# Reshaping a nanobody against a bacterial mRNA interferase

The surface this nanobody covers on its target, a bacterial mRNA interferase, is built from strands and the loops beside them. It offers aromatic rings, aliphatic side chains, polar and positively charged groups, and exposed backbone.

The target sequence is: MTKHSIIIPKRGEIWWINFDPSIGGEIKKTRPAVIVSNNVANKALNRIQVIPLTSVVKNVYPAECLIIIQNKHSKAMADQLTTISKLRLSTRIGTVTAHEMDEIGRIIRLQLGM

The starting nanobody is: QVQLQESGGGLVQAGGSLRLSCAASGSGFRILGTGWYRQAPGKQRELLASIADDGNIYYADSVKDRFTISRDNAKNTVYLQINSLKPEDTAVYYCNSPVELASGDALLYWGQGTQVTVSS

In silico complex, binder last:
């Protein structure tokens, strides 16, 4: 039985994700991001929705919130909500807490006017 | 500048084993994790396993009971032990690492790949 890529990332997981162009050997910027799409979609589709994280945490705007990854503060930025191919996933870092996922949900709703 | 080099590939009979190595070289950087991937002709690249700098490990379901990822920090090397090999495991195997540079940016580096060929 031949299997294609079977990555099934879960909502709340944090991954290193390459946001650079899809081909070529050029080294480009990579960022951690939180998987925010629902797990039925994460299983069924070749693409997911993510919120990128930044270590620049000085200013936290209304559609942003703080989370902790590897014992350091990071800022989740709902204005950078995006769809990516699962092929852009690199290394799994961990999982946000339930409280952190609730906060991420809040900033997504705010950013999207809901 | 960071360079990643895979080694350990080759031709092997079905049921055999290989240990692949991903060695990192260079200076002025910190490795944030390492992933192992493969790409067979005409297929999309797939993630097999990863290990984060804090030791967090992920395996794809298709390989989790046959493949083992490990790390030797003293050698800056990550290994992928690949057991019970089947002809459908034939592919070029790549490693990659997100790497923190002195600038504070993280960039993704890829190795050149090592060929694994499993004969029936």
């Amino acid at each position: 039985m031949t299997k294609h890529s079977i990555i099934i990332p879960k909502r709340g997981e944090i991954w290193w994700i390459n946001f650079d162009p899809s081909i070529g050997g050029e080294i480009k910027k990579t960022r951690p991001a939180v998987i925010v799409s629902n797990n039925v979609a994460n299983k069924a589709l070749n693409r997911i929705q993510v919120i990128p994280l930044t270590s620049v945490v000085k200013n936290v705007y209304p559609a942003e919130c703080l989370i902790i990854i590897q014992n350091k503060h990071s800022k989740a930025m709902a204005d950078q909500l995006t769809t990516i191919s699962k092929l852009r996933l690199s290394t799994r870092i961990g999982t946000v807490t339930a409280h952190e996922m609730d906060e991420i949900g809040r900033i997504i709703r705010l950013q999207l006017g809901m | 500048q960071v360079q990643l080099q895979e080694s350990g590939g080759g031709l092997v009979q079905a049921g055999g084993s290989l240990r692949l190595s991903c060695a990192a070289s260079g200076s002025g950087f910190r490795i944030l994790g390492t992933g192992w991937y493969r790409q067979a002709p005409g297929k999309q690249r797939e993630l097999l396993a990863s290990i984060a700098d804090d030791g967090n490990i992920y395996y794809a379901d298709s390989v989790k009971d046959r493949f083992t990822i490990s790390r030797d920090n003293a050698k800056n090397t990550v290994y992928l032990q690949i057991n019970s090999l089947k002809p459908e495991d034939t592919a070029v195997y790549y490693c990659n690492s997100p790497v923190e540079l002195a600038s504070g940016d993280a960039l993704l580096y890829w190795g050149q790949g090592t060929q694994v060929t499993v004969s029936s």

Numbering runs sequentially along each chain and follows no antibody scheme. All structures and binding outcomes here come from computation, and none has been measured. Every replacement is made in the nanobody, and each mutant is built on and compared with the current lead, initially the starting design.

## The strands around Trp15 and Thr91

What happens with S50G, which removes a CDR2 side chain resting against target Thr91? The mutant ranks worse and cannot be placed reliably on the target. Glycine takes away a small packing surface and loosens the backbone, and either effect could be responsible.

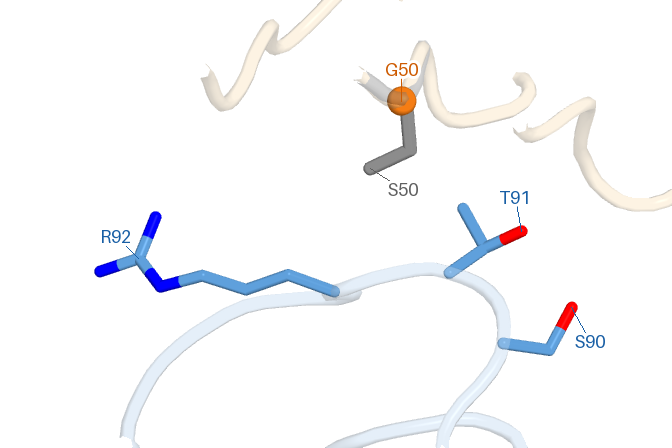
S50G, laid onto the earlier pose near target Ser90, Thr91 and Arg92, with the old side chain gray, the new one orange and target residues blue. Here and below, any dashes link polar atoms that lie close in one sampled model; the text goes by what most predictions agree on, which may be fewer bonds.

Asp54 in CDR2 only grazes target Gln70 and Ile93, so how does the larger side chain of D54F fare? It underperforms in silico, with no dependable binding pose. A rigid aromatic ring may be too bulky for this partly polar spot.

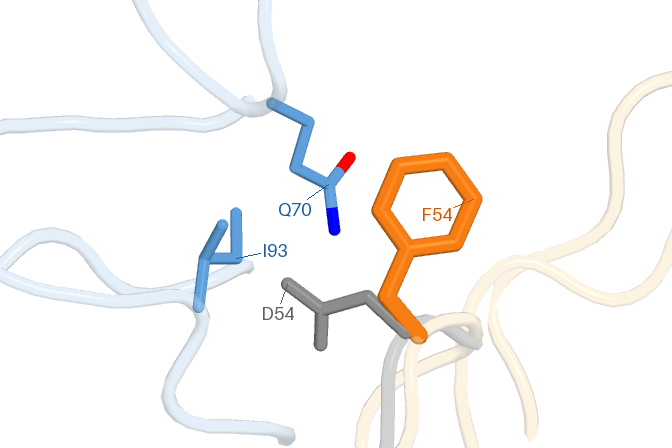
D54F, laid onto the earlier pose beside target Gln70 and Ile93.

What comes of S50D/P98N/D105E, where Ser50 leans on target Thr91, Pro98 on target Trp16, and Asp105 forms a salt bridge with target Lys29? The combination ranks worse, and its position on the target is uncertain. Burying a charge at 50 or putting an amide against tryptophan could be costly, but the replacements cannot be judged separately.

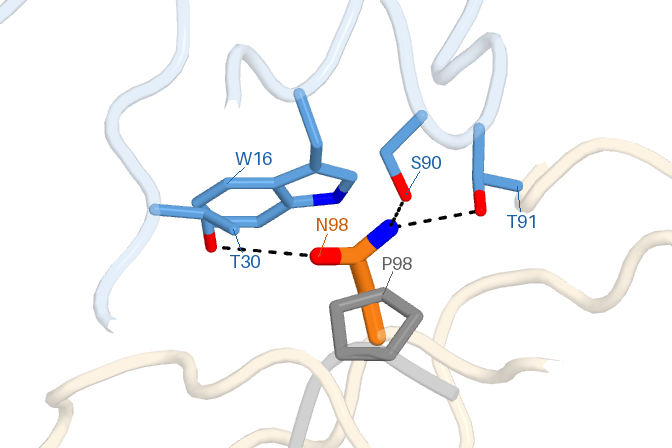
P98N with target Trp16, Thr30, Ser90 and Thr91.

Nanobody Leu32 lies against target Trp16, Tyr58 lies against target Trp15 and Arg92, and Tyr109 has no lasting contact. Where does L32M/Y58D/Y109F land? It ranks worse than the current lead and yields no trustworthy pose. Losing the ring at 58 is a plausible cause, since aspartate could pair with arginine but offers tryptophan little surface. The other replacements may contribute too.

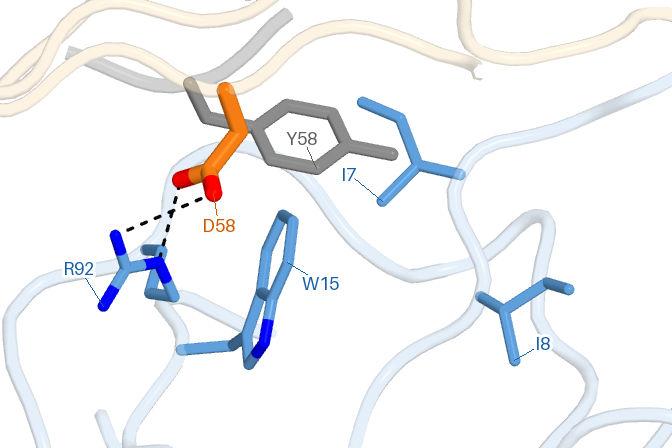
Y58D with target Ile7, Ile8, Trp15 and Arg92.

## CDR3 beside Trp16, Asn18 and Ser90

Ala106 in CDR3 touches target Trp16 and shares a backbone hydrogen bond with target Thr30. What does A106P do? The ranking is essentially unchanged, so alanine stays. Proline keeps the Trp16 contact, while the hydrogen bond disappears. That bond seems dispensable, or else the stiffer loop makes up for it.

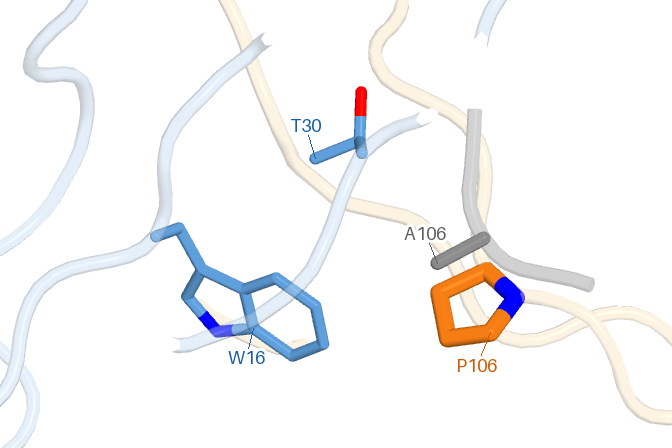
A106P beside target Trp16 and Thr30.

How does N96S affect things, given that nanobody Asn96 hydrogen-bonds to target Ser90? This mutant underperforms in silico, and no clear pose emerges. The shorter serine may fill the space less well or give less support to the base of CDR3. Whether the hydrogen bond itself matters cannot be told from this result.

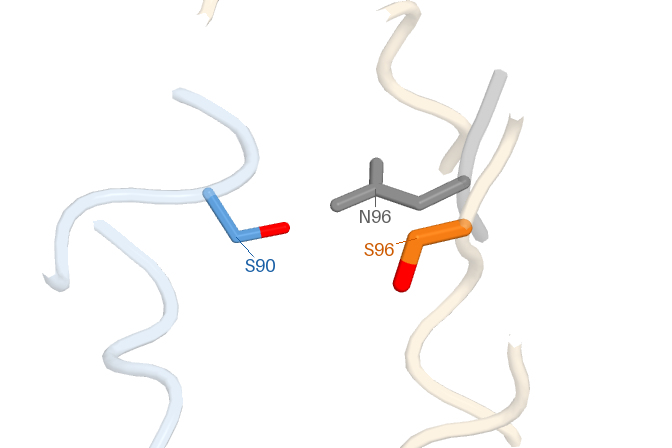
N96S next to target Ser90.

Leu108 sits against target Asn18, with its backbone hydrogen-bonded to target Thr30. What is the effect of L108H? It ranks worse, leaving the predicted complex in doubt. Histidine has the same backbone groups to offer, so the likely difficulty is a flat, polar ring in a space suited to leucine's shape.

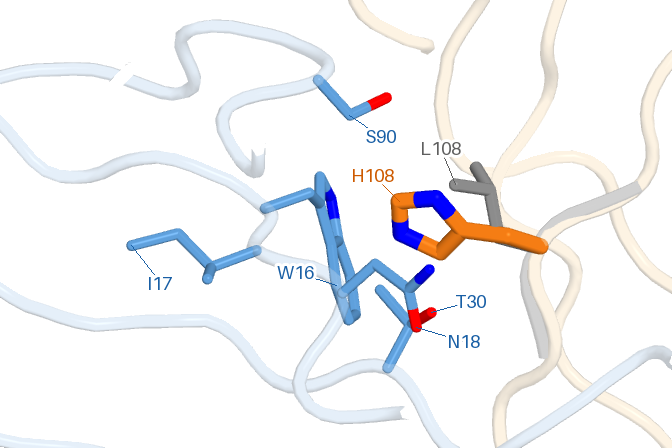
L108H, laid onto the earlier pose among target Trp16, Ile17, Asn18, Thr30 and Ser90.

## Where CDR1 and CDR2 meet the target

Nanobody Gly33, Thr34 and Ile51 each just brush target Thr91. What follows from G33E/T34V/I51L? The mutant underperforms in silico and has no well-defined place on the target. Glutamate adds bulk and charge where there was no side chain, which makes it a reasonable suspect, although it is not tested alone.

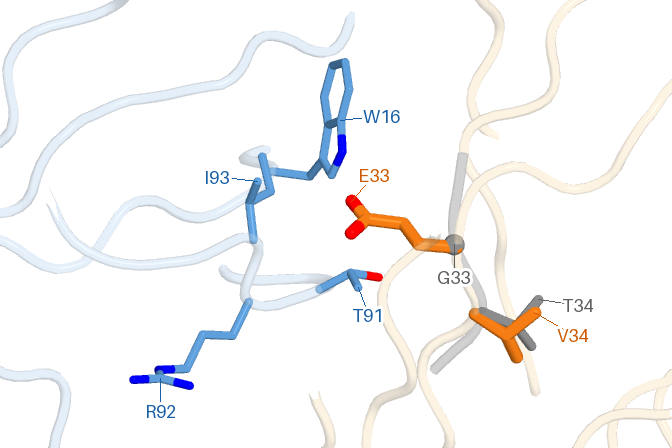
G33E and T34V, laid onto the earlier pose near target Trp16, Thr91, Arg92 and Ile93.

And what of L32I/D53G/Y58D, which alters Leu32 against target Trp16, Asp53 with its hydrogen bond to target Gln70, and Tyr58 against target Trp15 and Arg92? It ranks worse, again without a credible pose. Both mutants carrying Y58D lose ground, which suggests a need for the ring. Both also change Leu32, however, and this one removes the Asp53 side chain as well.

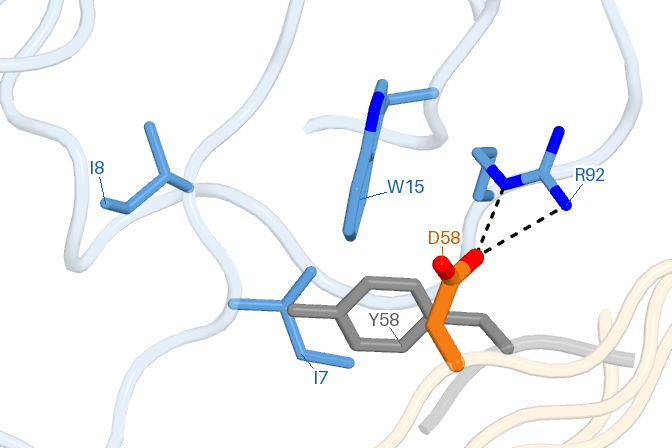
Y58D among target Ile7, Ile8, Trp15 and Arg92.

## CDR3 along Trp16 and the Ile27 loop

Pro98 in CDR3 presses on target Trp16, so what changes with P98V? The mutant outperforms the starting design in silico and becomes the current lead. Valine keeps the Trp16 contact and also reaches target Thr30. Elsewhere, target Ser90 loses its hydrogen bonds to nanobody Asn96 and to framework residue Tyr37. The broader packing of a branched, nonpolar side chain appears to be worth more than those bonds.

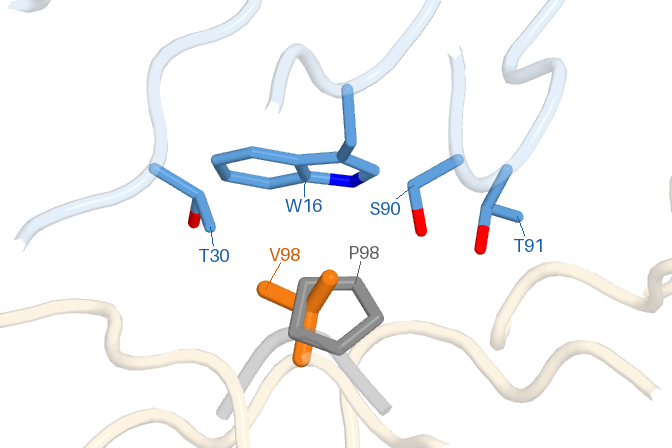
P98V with target Trp16, Thr30, Ser90 and Thr91.

What does a change of branching do in L107I, where leucine lies along target Ile27 and Lys29? It ranks better and takes over as the current lead, alongside Val98. Isoleucine still meets Ile27 but now touches target Lys28 in place of Lys29. It may seat the loop differently, though this exchange of neighbors does not clearly explain the gain.

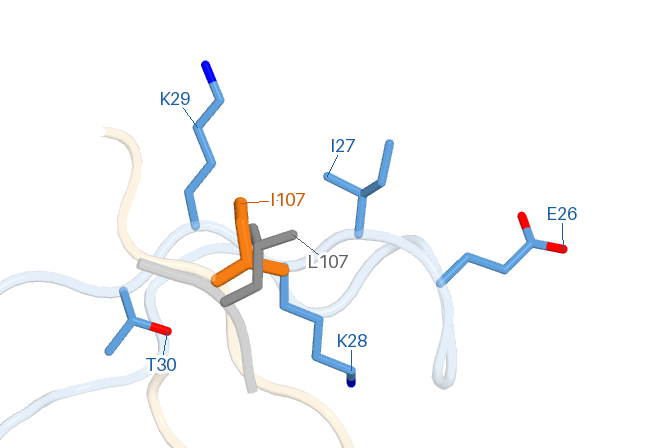
L107I along target Glu26, Ile27, Lys28, Lys29 and Thr30.

Ala106 still has its contact with target Trp16 and its backbone bond to target Thr30. How does A106H compare? It ranks about level with the current lead and is not kept. Histidine preserves both interactions without finding another partner. Since alanine, proline and histidine all perform similarly, the position seems tolerant of size and shape.

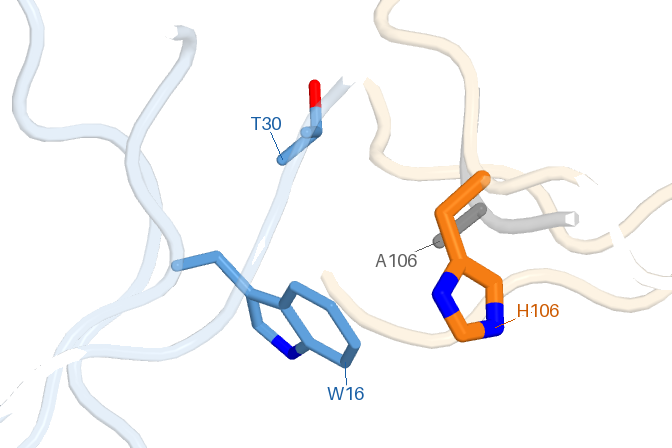
A106H beside target Trp16 and Thr30.

## The patch around Arg92 and Ile93

In the current lead, Asp54 rests on target Gln70, Tyr58 on target Trp15 and Arg92, and Ile107 on target Ile27 and Lys28. What is the result of D54T/Y58F/I107R? It outperforms the current lead in silico, and all three replacements are carried forward.

Thr54 keeps the Gln70 contact, adds packing against target Ile93 and hydrogen-bonds to that residue's backbone. Phe58 holds Trp15 and Arg92 while also reaching target Ile7, and nanobody Asn56 now lies against Arg92. In CDR3, Arg107 only skims target Ile27 and Thr30, and Ala106 loses its backbone bond to Thr30. A closer fit of CDR2 probably drives the gain, but no single replacement can claim it.

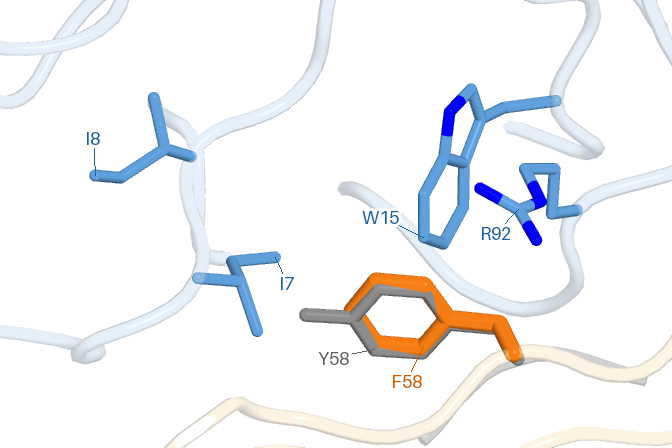
Y58F with target Ile7, Ile8, Trp15 and Arg92.

Nanobody Ile57 hydrogen-bonds to target Arg92 through its own backbone. What difference does I57L make? The two rank much alike, and isoleucine remains. Leucine forms the same bond, as one would expect when the interaction does not involve the side chain.

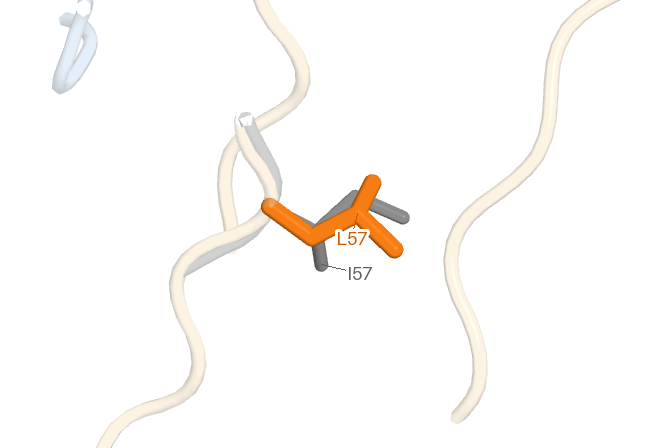
I57L, with no target residue close enough to be drawn.

How does I57Y/F58Y/N96D fare, when Ile57 makes that backbone bond, Phe58 spans target Ile7, Trp15 and Arg92, and Asn96 now hardly meets target Ser90? It ranks worse than the current lead. Tyr57 keeps the backbone bond and Asp96 forms a hydrogen bond to Ser90, but Tyr58 no longer reaches Ile7. The lost nonpolar contact may matter, as may the cost of stripping water from a charged aspartate. Regaining a bond to Ser90 is evidently not enough to offset the other effects.

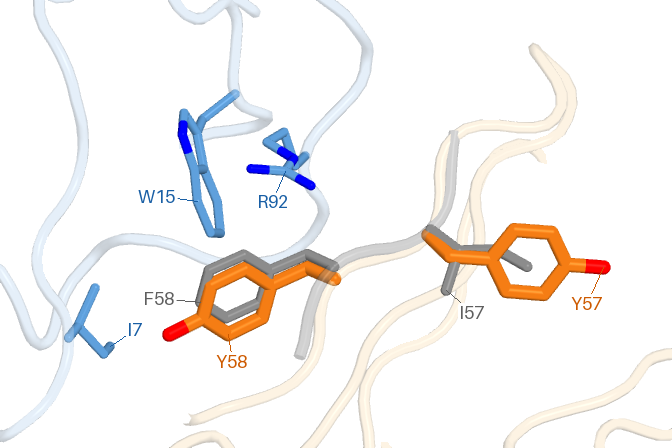
F58Y and I57Y near target Ile7, Trp15 and Arg92.

Thr54 engages target Gln70 and Ile93, Phe58 covers target Ile7, Trp15 and Arg92, and Leu108 meets target Asn18. What happens with T54L/F58T/L108W? The mutant underperforms in silico by a wide margin.

Leu54 retains only the Gln70 contact, and Thr58 trades all the ring's packing for a hydrogen bond to Arg92. Nanobody Ser50 and Asn56 lose their hydrogen bonds to Arg92, and Asn56 stops packing against it. There are additions too: Trp108 touches target Arg88 as well as Asn18 and bonds through its backbone to target Thr30, Asn56 bonds to the Ile93 backbone, Asn96 bonds to target Ser90, and Asp105 touches target Lys29. These apparently cannot repay the disruption around Trp15 and Arg92, although the bulky tryptophan could carry a cost of its own.

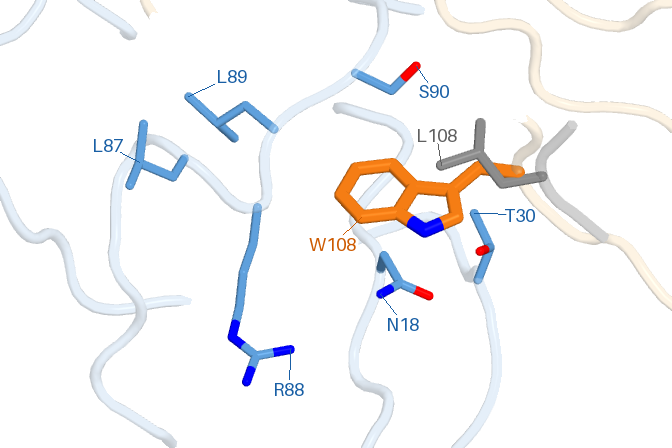
L108W with target Asn18, Thr30, Leu87, Arg88, Leu89 and Ser90.

## The residues facing Thr91

Thr34 in CDR1 makes only glancing contact with target Thr91, so what does T34H bring? The ranking hardly moves, and threonine is retained. Histidine's contact is just as marginal, which suggests that the extra bulk is accommodated without adding useful surface.

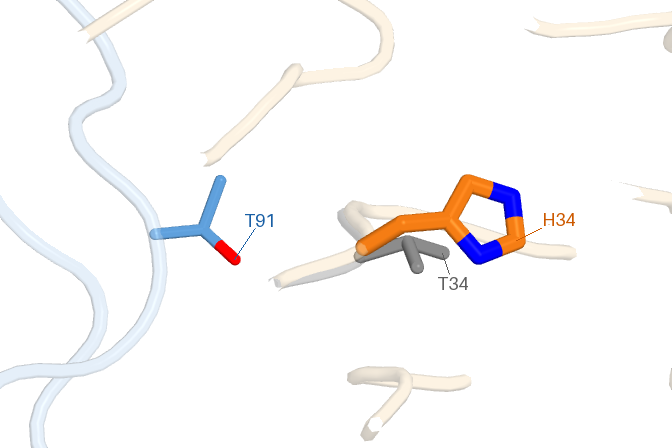
T34H near target Thr91.

Ala52 in CDR2 lightly touches target Thr91, Arg92 and Ile93. Where does A52K leave the design? It ranks far worse, and no convincing complex is predicted. A long, charged lysine probably lacks room against this strand and would bring positive charge near Arg92. Light contact can mean that a residue is small and closely enclosed.

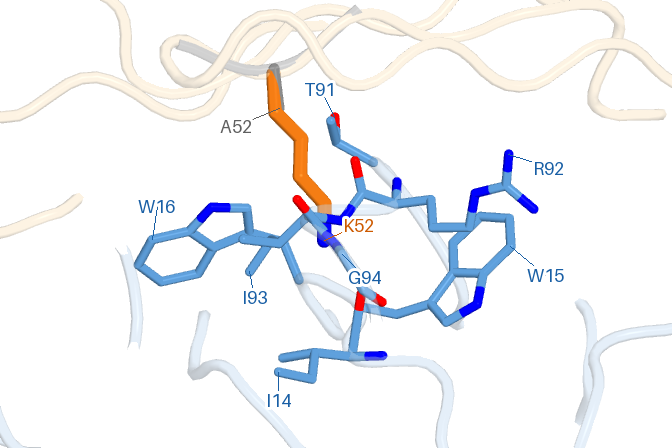
A52K, laid onto the earlier pose near target Trp15, Trp16, Thr91, Arg92 and Ile93.

What does I51L do on its own, at a position that scarcely reaches target Thr91? It ranks on a par with the current lead and is not adopted. Leucine remains just as peripheral. This points toward G33E or T34V as the source of the earlier G33E/T34V/I51L result, though the surrounding sequence has changed since then.

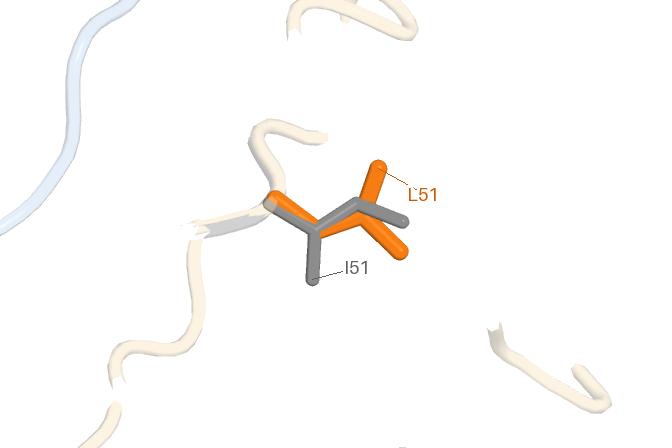
I51L, with no target residue near enough to appear.

## What this target wants from a binder

The best design overall carries D54T/Y58F/P98V/L107R relative to the start. It ranks far better than the starting nanobody, and its interface is predicted with confidence.

Its sequence is: QVQLQESGGGLVQAGGSLRLSCAASGSGFRILGTGWYRQAPGKQRELLASIADTGNIFYADSVKDRFTISRDNAKNTVYLQINSLKPEDTAVYYCNSVVELASGDARLYWGQGTQVTVSS

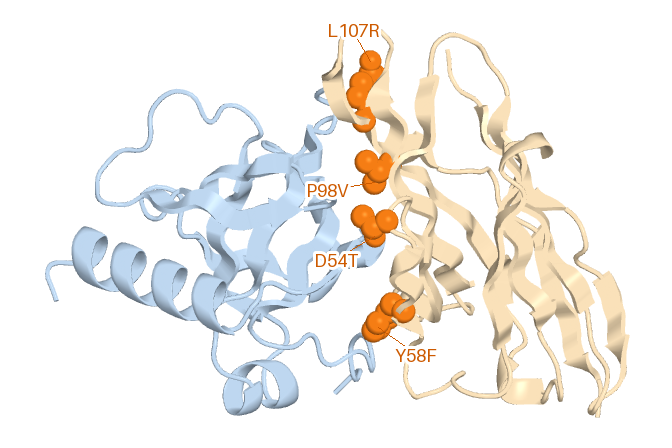
The final complex, with the target pale blue, the nanobody pale orange and the side chains that differ from the start as orange spheres.

The predictions favor nonpolar cover for the target's Trp15 and Trp16. An aromatic ring at nanobody position 58, here phenylalanine, spans Ile7, Trp15 and Arg92, with framework Leu47 also on Trp15. Leu32, Val98 and Ala106 gather around Trp16. The compact, branched valine at 98 has the clearest support, because it improves the ranking as a single replacement. Leucine is the preferred residue among those tried at 108, against target Asn18.

Along the target strand from Thr91 to Ile93, the predictions favor small side chains that fit closely, with polar groups placed to bond. Ser50 and Thr54 hydrogen-bond to the target backbone, Asn56 and the backbone of Ile57 engage Arg92, and Ala52 stays small. The case for Thr54 and Phe58 rests on combined replacements. Nearby, framework Tyr37 bonds to the backbone of target Leu89.

Positions 34, 51, 57 and 106 accept the single replacements tried with little predicted effect, and the best design has little contact at 107. The predictions argue against lysine at 52, phenylalanine at 54, glycine at 50, serine at 96, histidine at 108 and, less directly, loss of the ring at 58. They also discourage giving up packing around the tryptophans and Arg92 to gain hydrogen bonds to Ser90 or Thr30, which the best design does without.